Replacements at the interface of an antibody Fv with archaeal ferrous iron transport protein A

The starting design is an antibody Fv that sits over a surface loop of ferrous iron transport protein A, from Archaea. Structures and effects alike come from computation, not experiment.

Target: MNSRYERLSNAPENLELKIVRINSRNPIVRRKLMDLGLLPGTKVKIVRRAPLGDPIEISVKGYQLSLRICEAEHVIVAENGKVKQHDSTSFPKRR

Starting design: VH: QVQLVESGGGVVQPGRSLRLSCAASGFTVSSYNMHWVRQTPDRGLEWVAIIQSGDGKTFYADSVKGRFTISRDNYKNTLYLQMNSLRAEDTAVYFCARSNPSPRYGLAFDYWGQGTLVTVSS VL: DIQMTQSPSTLSASVGDRVTITCRASQSVSDLLAWYQQKPGKAPKLLIYKASSLYTGVPSRFSGSGSGTEFTLTISGLQPDDFVTYYCLQTTGTATFGQGTKVEIK

Co-folded model of the target and the binder:
């Protein structure tokens, strides 16, 4: 069972993930991540990490982008396709 | 107590090989990123190689790529640097160092060994 | 490759002085910058990580600031043991050290 939440910064390479939420109190960081297309429900995969672990290159929405660990740590993910969703809620859902 | 102890340095001729060892205690080498860093008076500190925590992916500075190989033995808790085709510019004090793979610590090298001198000369 | 330039290369000061050492990166390294102290014949010792975080056991007279491309190490109230060499390190992508700053007694 891998239904646990995880920060994108800590996720394994080449595992298909789904974004659960953006966990940042800084509205500038939150807006930047959303503008990059990193929204709840979006599929994402880490393609590679730089030698020291930062930045990471991710695949999202048919394109690849480089994401700094200080950005990625705010993106909460779950493994896509192995969890029946809704075990991923830690507070009331938003619609 | 975290400790790193390098050994295997010495004087060798250009074109020859040397293997450095770094014995670790107080932590498990496979749980951390492990590095080799070298230092000379005129070029200062230069990062040489990393073996990443967990799966052990390796990366090298361009100056040593294809000649040096970083590896570890998890049973002996020891890091290695195999240095082939040595050149005069490889003369340096070689340090092993570790970094926490978690980004909250900035990937800084928090513990270093004492260093071992490698001299490449005719 | 990211280049790291430290200034000054050499700094003369007296015990008790407040000194500032700077590092400039050729491109942004975010906050992935560390400061090290190195005494002759010894390995570098971590002072500051993640630009401004004081490493455990390091005296509070050391502080770091900056992000992106400009970073400073400040030593408030130099002590006799502080007259040694300091290096910055960036850890974005690969690792690159600055060329060092030697702090000497005036």
């Amino acid at each position: 069972m891998n239904s646990r939440y995880e920060r994108l910064s800590n996720a394994p390479e080449n595992l298909e993930l789904k974004i659960v939420r953006i966990n940042s109190r800084n509205p500038i960081v939150r807006r930047k991540l959303m503008d990059l297309g990193l929204l709840p429900g979006t599929k994402v995969k880490i393609v590679r990490r730089a030698p020291l672990g930062d930045p990471i290159e991710i695949s999202v929405k048919g394109y690849q982008l480089s994401l700094r660990i200080c950005e990625a740590e705010h993106v909460i993910v779950a493994e896509n396709g192995k969890v029946k969703q809704h075990d991923s809620t830690s507070f009331p859902k938003r619609r | 107590q975290v400790q790193l102890v390098e050994s295997g340095g010495g004087v060798v001729q250009p074109g020859r090989s040397l293997r450095l060892s770094c014995a670790a205690s107080g932590f498990t080498v496979s749980s951390y990123n492990m590095h080799w860093v070298r230092q000379t008076p005129d070029r200062g500190l230069e990062w040489v190689a990393i073996i990443q925590s967990g799966d052990g992916k390796t990366f090298y500075a361009d100056s040593v790529k294809g000649r040096f190989t970083i590896s570890r033995d998890n049973y002996k808790n020891t890091l290695y640097l195999q240095m082939n085709s040595l050149r005069a510019e490889d003369t340096a004090v070689y340090f092993c160092a570790r970094s926490n793979p978690s980004p909250r610590y900035g990937l800084a090298f928090d513990y270093w060994g004492q260093g071992t001198l490698v001299t490449v000369s005719s | 490759d990211i280049q790291m330039t430290q200034s000054p290369s050499t700094l003369s000061a007296s015990v008790g002085d407040r000194v500032t050492i700077t590092c400039r990166a050729s491109q942004s390294v975010s906050d992935l910058l560390a400061w090290y102290q190195q005494k002759p014949g010894k390995a570098p010792k971590l002072l500051i990580y993640k630009a401004s975080s004081l490493y455990t056991g390091v005296p509070s007279r050391f502080s770091g600031s900056g992000s992106g491309t400009e970073f400073t190490l400040t030593i408030s109230g130099l002590q006799p043991d502080d007259f040694v060499t300091y290096y910055c390190l960036q850890t974005t992508g690969t690792a690159t050290f600055g060329q060092g700053t030697k702090v000497e007694i005036k």

HC and LC mark the binder's heavy and light chains, each numbered sequentially. The two close around target Leu52. HC Trp47, Ile50 and Leu107 lie against that leucine, HC Ile50 and Phe59 cover target Pro51, and HC Gln52 hydrogen-bonds to the proline's backbone. LC Gly93 makes main-chain hydrogen bonds with target Leu52 and Asp54, and LC Leu32 rests on the aspartate. Farther out, HC Lys57 forms a salt bridge with target Glu13, and HC Pro103 meets target Ile69. This design is the current lead until a variant betters it.

1. The first step is HC P103L + LC G93V. The proline, in CDR-H3, rests on target Ile69, and the glycine, in CDR-L3, bonds to the target loop's backbone. Predicted affinity is compromised. The variant has no reliable placement, so its contacts cannot be read. A valine might crowd the close approach of two backbones, and losing a proline might loosen CDR-H3, but the effects cannot be separated.

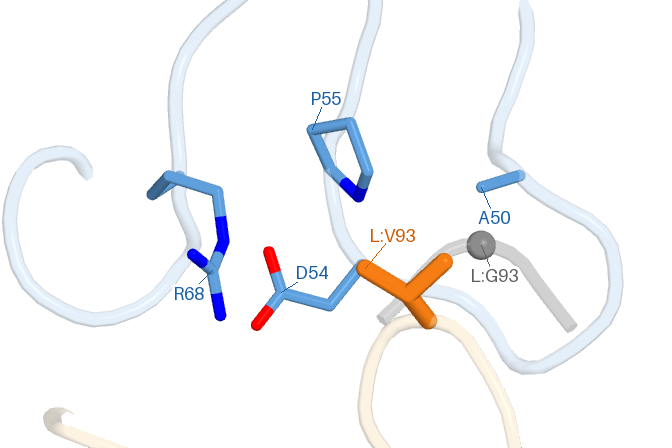
LC G93V near target Ala50, Asp54, Pro55 and Arg68, with the old side chain gray, the new one orange and target residues blue. Throughout, dashed lines are the polar contacts of just the one model drawn; the text counts only contacts that most of the models share.

2. HC L107K + LC S28T changes a CDR-H3 leucine lying against target Leu52 and a CDR-L1 serine that grazes target Arg68. In this variant, the modelled interaction is weakened. No dependable pose emerges. Putting a charge beside the target's leucine is a plausible cost, though it is not tested alone.

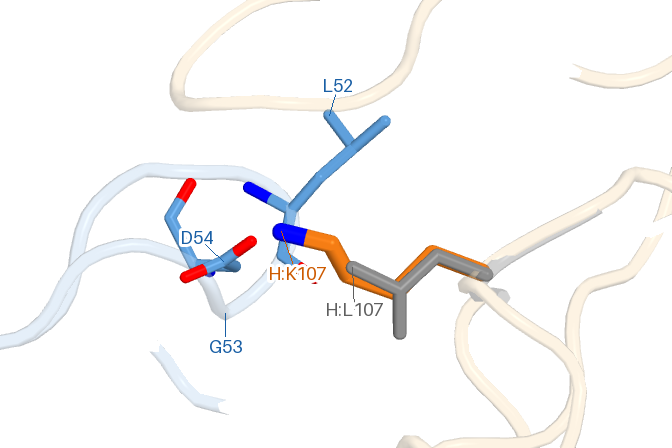
HC L107K near target Leu52, Gly53 and Asp54, with the variant overlaid on the earlier pose.

3. HC F59V + LC T94L replaces the CDR-H2 ring covering target Pro51 and a CDR-L3 threonine that only brushes target Pro51 and Leu52. Put simply, the binder is predicted to hold less tightly. Its position is uncertain. Aromatic rings stack well on proline, and valine may be too short to substitute.

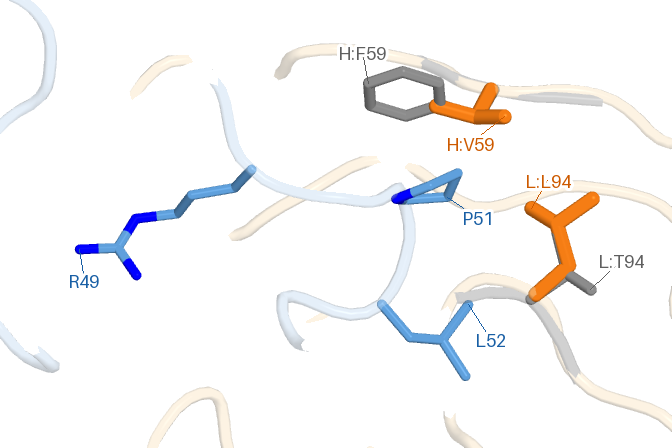
HC F59V + LC T94L near target Arg49, Pro51 and Leu52, overlaid on the earlier pose.

4. HC F59W + LC T94V revisits those two neighbors of target Pro51, with a larger ring and a valine shaped like the threonine. The result is a predicted loss of affinity. Again the docking is unsettled. The indole may fit poorly, or the threonine hydroxyl may be missed.

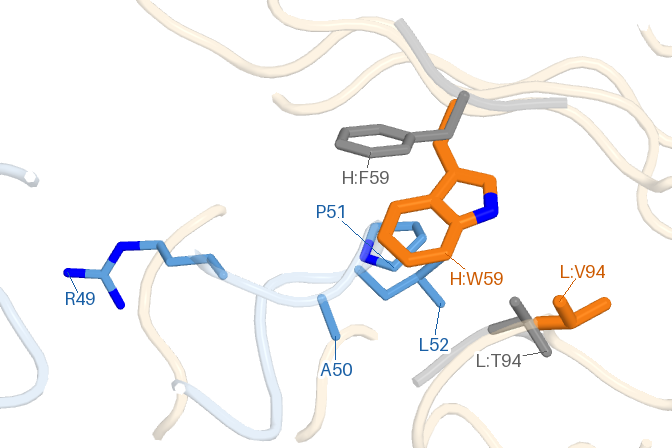
HC F59W + LC T94V near target Arg49, Ala50, Pro51 and Leu52, overlaid on the earlier pose.

5. HC F59V + LC T94I removes the ring from target Pro51 and puts isoleucine at the lightly touching threonine site. Computed affinity falls. There is no trustworthy pose. The valine shared with step 3 is a suspect, but both steps also alter LC Thr94.

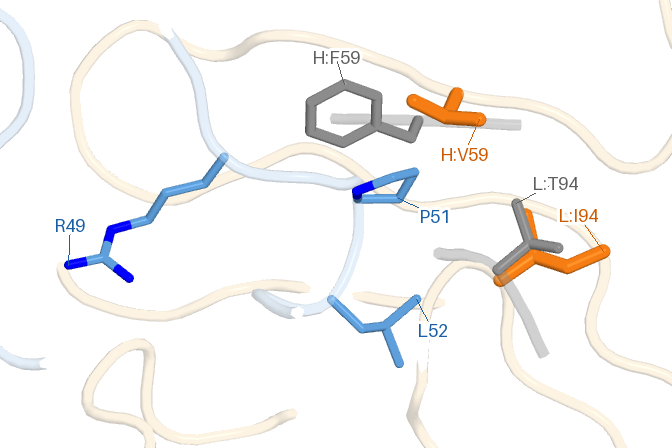
HC F59V + LC T94I near target Arg49, Pro51 and Leu52.

6. HC I50F + HC Q52I changes two CDR-H2 residues, the isoleucine against target Pro51 and Leu52 and the glutamine bonded to that proline's backbone. The predicted interaction is weaker. The complex is poorly defined. An isoleucine side chain cannot make the glutamine's hydrogen bond, and phenylalanine may overfill the space next door.

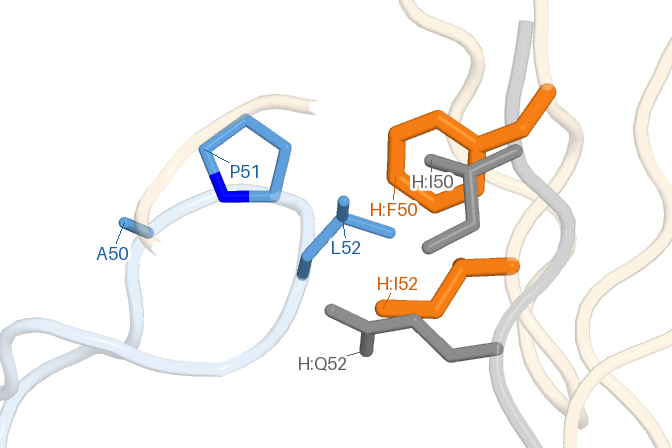
HC I50F + HC Q52I near target Ala50, Pro51 and Leu52.

7. HC P103L + LC T94V replaces the proline on target Ile69 and the threonine at the edge of target Pro51 and Leu52. This binder is expected to grip less tightly. It finds no convincing placement. Both replacements have appeared in other unfavorable pairs, which still leaves open which is responsible.

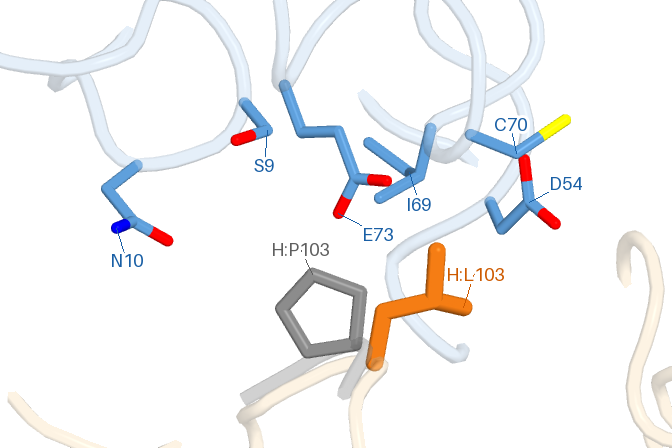
HC P103L near target Asp54, Ile69, Cys70 and Glu73.

8. HC F59Y + LC A95S adds a hydroxyl both to the ring on target Pro51 and to a CDR-L3 alanine just reaching target Leu52. The prediction is again a loss. With no secure pose, contacts offer no explanation. Tyrosine keeps the ring, so my tentative suspicion falls on the polar serine near the leucine. The starting design remains the current lead.

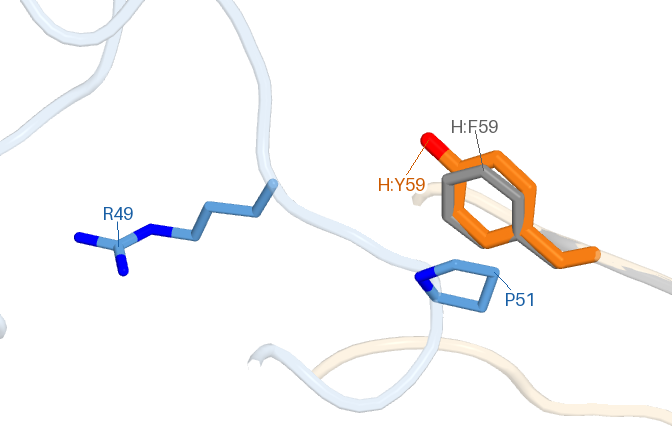
HC F59Y near target Arg49 and Pro51, overlaid on the earlier pose.

9. HC F109Y + LC V29T changes a CDR-H3 residue marginally touching target Leu52 and a CDR-L1 residue marginally touching target Arg68. Predicted affinity is essentially unaltered. Both new side chains stay peripheral, which probably explains why their hydroxyls are tolerated. HC Gln52 adds a bond to the backbone of target Ala50, and LC Ala95 settles against target Leu52, without evident benefit. The pair is not kept.

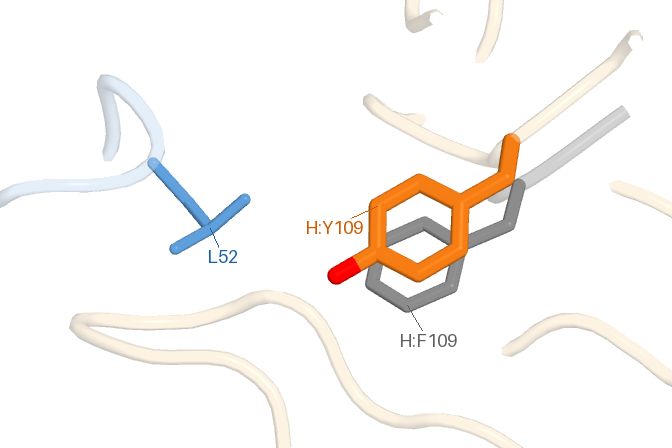
HC F109Y beside target Leu52.

10. LC S30E + LC D31E alters adjacent CDR-L1 residues. The serine skims target Arg68 and Cys70, and the aspartate has no persistent contact. The modelled interaction is greatly strengthened. LC Glu30 forms a salt bridge with target Arg68, while LC Glu31 still has no lasting partner. HC Asn33 and Gln52 gain bonds to the target backbone at Leu52 and Ala50, respectively, and HC Lys57 lies closer against target Glu13, although LC Leu32 and Gly93 lose their contacts with target Asp54. The new charge pair is the likeliest cause, but the interface shifts as a whole. Both replacements enter the current lead.

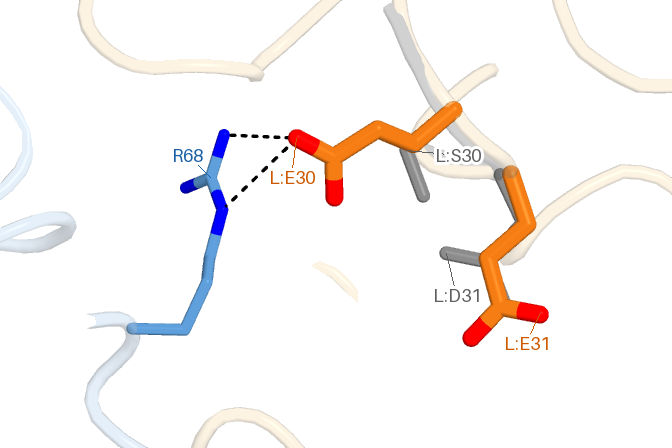
LC S30E + LC D31E beside target Arg68, with the previous binder overlaid on the new pose.

11. HC N33F + LC T92Y replaces a CDR-H1 asparagine bonded to the backbone of target Leu52 and a CDR-L3 threonine whose backbone bonds to target Arg68. The binder is predicted to hold more tightly. HC Phe33 now covers target Leu52 and Gly53, and LC Tyr92 lies against target Pro55 and Arg68. LC Glu30 and Leu32 also close on the arginine, and LC Glu31 makes a second salt bridge to it. Packing is lost between HC Lys57 and target Glu13, HC Pro103 and target Cys70, and LC Thr91 and target Leu52. The added surface and charge pairing apparently outweigh these losses and the two hydrogen bonds. Both rings are carried forward.

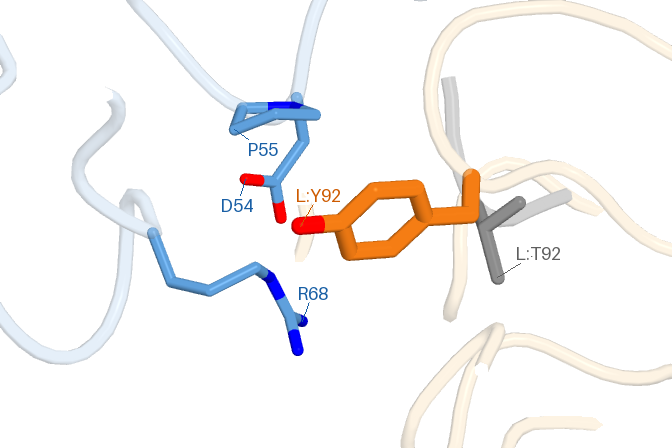
LC T92Y near target Asp54, Pro55 and Arg68.

12. HC K57Y + LC G93E changes the CDR-H2 lysine paired with target Glu13 and the glycine, which in the current lead again bonds to both target Leu52 and Asp54. Predicted affinity drops sharply. No credible pose remains. Tyrosine cannot form the salt bridge, and glutamate brings bulk and negative charge close to target Asp54. Either could be costly, and neither is kept.

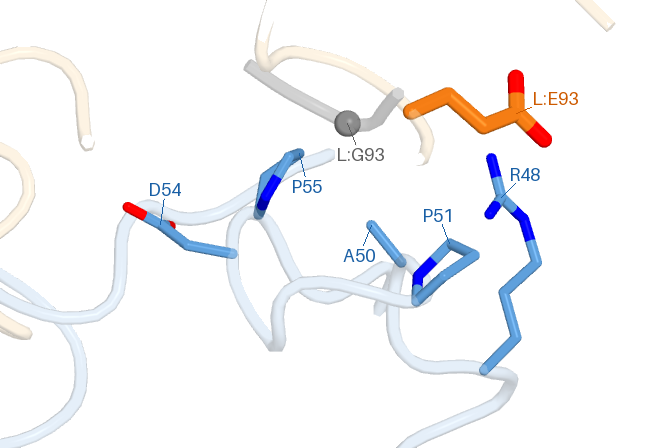
LC G93E near target Arg48, Ala50, Pro51, Asp54 and Pro55.

13. HC S53K + LC T91V replaces a CDR-H2 serine with no regular target contact and a CDR-L3 threonine that lightly touches target Leu52 and Asp54. Computed affinity improves. The lysine makes no steady contact either, and the valine remains marginal, so their own contacts do not explain the gain. HC Pro103 now reaches target Cys70 and Glu73, suggesting a small change in seating. This variant becomes the current lead.

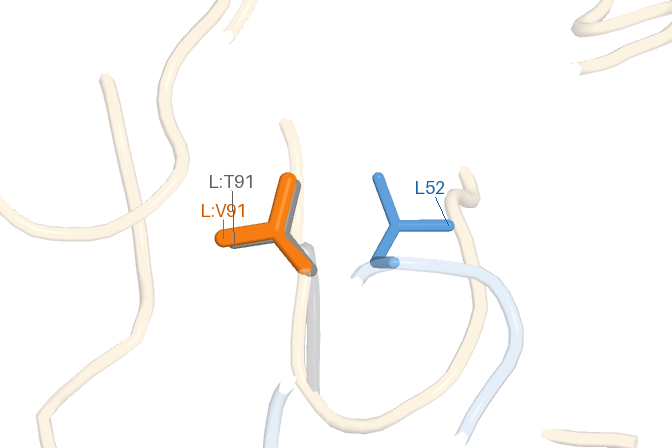
LC T91V beside target Leu52.

14. HC F33K + HC F59Y changes the rings over target Leu52 and Gly53 and over target Pro51. The modelled interaction is preserved. HC Lys33 hydrogen-bonds to the backbone of target Leu52, and HC Tyr59 still covers target Pro51. HC Trp47 and LC Thr94 gain packing on the target loop, while HC Ile50, Gln52 and Pro103 each lose a contact, so the exchanges seem to balance. Tyrosine's acceptance here fits the suspicion about serine in step 8, though the background differs. The current lead stands.

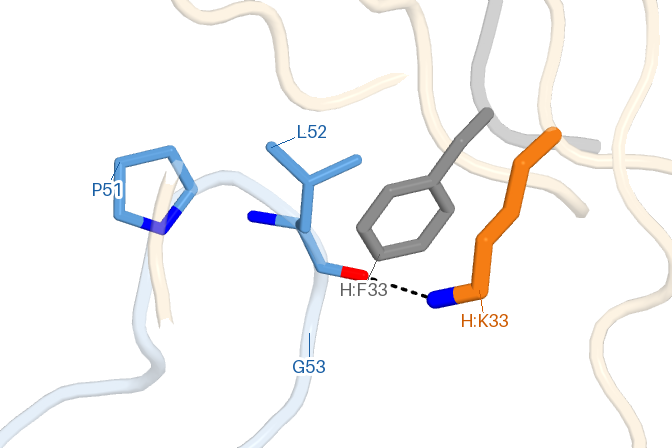
HC F33K near target Pro51, Leu52 and Gly53.

15. LC E30D + LC T94Y shortens the glutamate that pairs with and lies along target Arg68, and enlarges the threonine fringing target Pro51 and Leu52. The binder is expected to hold about as before. LC Asp30 keeps the salt bridge without the packing, and LC Tyr94 gains contact with target Pro51. Charge seems to matter more than length at LC 30, unless the tyrosine compensates. Neither replacement is adopted.

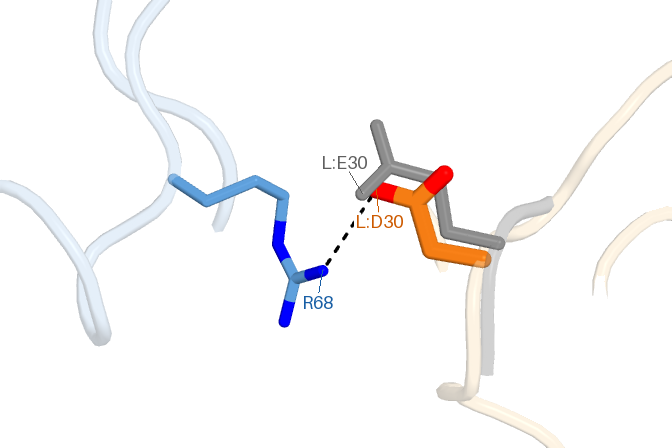
LC E30D beside target Arg68.

16. LC L32N + LC T94F replaces the CDR-L1 leucine resting on target Asp54 and Arg68, along with the same lightly touching threonine. The predicted loss of affinity is large. LC Asn32 hydrogen-bonds to target Arg68 in place of the leucine's packing, and LC Phe94 meets target Pro51. LC Glu31 loses its salt bridge, and LC Ala95 comes away from target Leu52. Since a similar ring at LC 94 was tolerated in step 15, losing the leucine is the likelier cause, perhaps because it positions the arginine for its acidic partners.

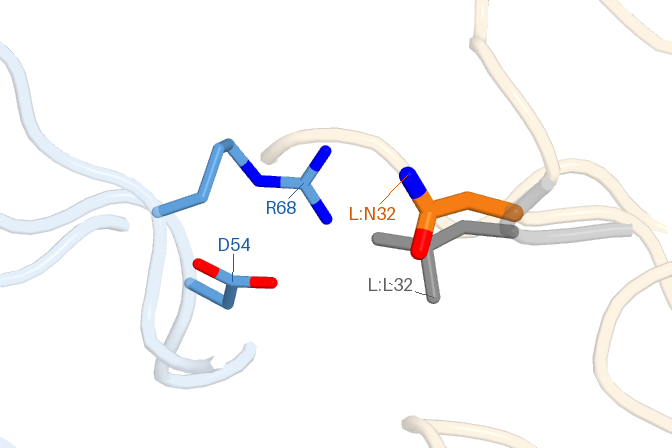
LC L32N near target Asp54 and Arg68, with the previous binder overlaid on the new pose.

The best design is the one from step 13, carrying HC N33F + HC S53K + LC S30E + LC D31E + LC T91V + LC T92Y. It is predicted to bind far better than the start, and its interface is modelled with confidence.

Final design: VH: QVQLVESGGGVVQPGRSLRLSCAASGFTVSSYFMHWVRQTPDRGLEWVAIIQKGDGKTFYADSVKGRFTISRDNYKNTLYLQMNSLRAEDTAVYFCARSNPSPRYGLAFDYWGQGTLVTVSS VL: DIQMTQSPSTLSASVGDRVTITCRASQSVEELLAWYQQKPGKAPKLLIYKASSLYTGVPSRFSGSGSGTEFTLTISGLQPDDFVTYYCLQVYGTATFGQGTKVEIK

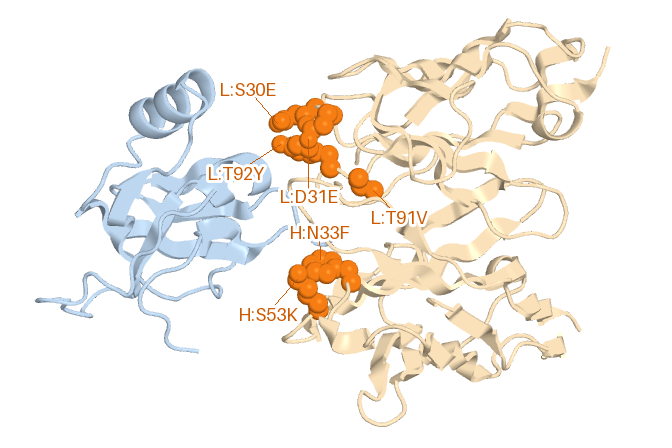
The final complex, with the target pale blue, the binder pale orange and side chains that differ from the start as orange spheres.

For this target, the predictions favor a largely nonpolar enclosure for target Pro51 and Leu52, built from HC Phe33, Ile50, Phe59, Leu107 and Phe109 with LC Ala95. HC 59 appears to suit phenylalanine or tyrosine, and HC 33 can also take a lysine that reaches the target backbone. That backbone is held by HC Gln52 and LC Gly93. Around target Arg68, the models favor acids at LC 30 and 31, supported by leucine at LC 32 and tyrosine at LC 92. At the edges, they retain HC Lys57 against target Glu13 and HC Pro103 against the helical target residues Ile69, Cys70 and Glu73.

Because every replacement came in a pair, the cautions are inferences. The predictions argue against side chains at LC 93, charge at HC 107, a small polar residue at LC 32, valine or tryptophan at HC 59, and giving up HC Gln52, Lys57 or Pro103. No pair that changed LC Thr94 brought a predicted gain.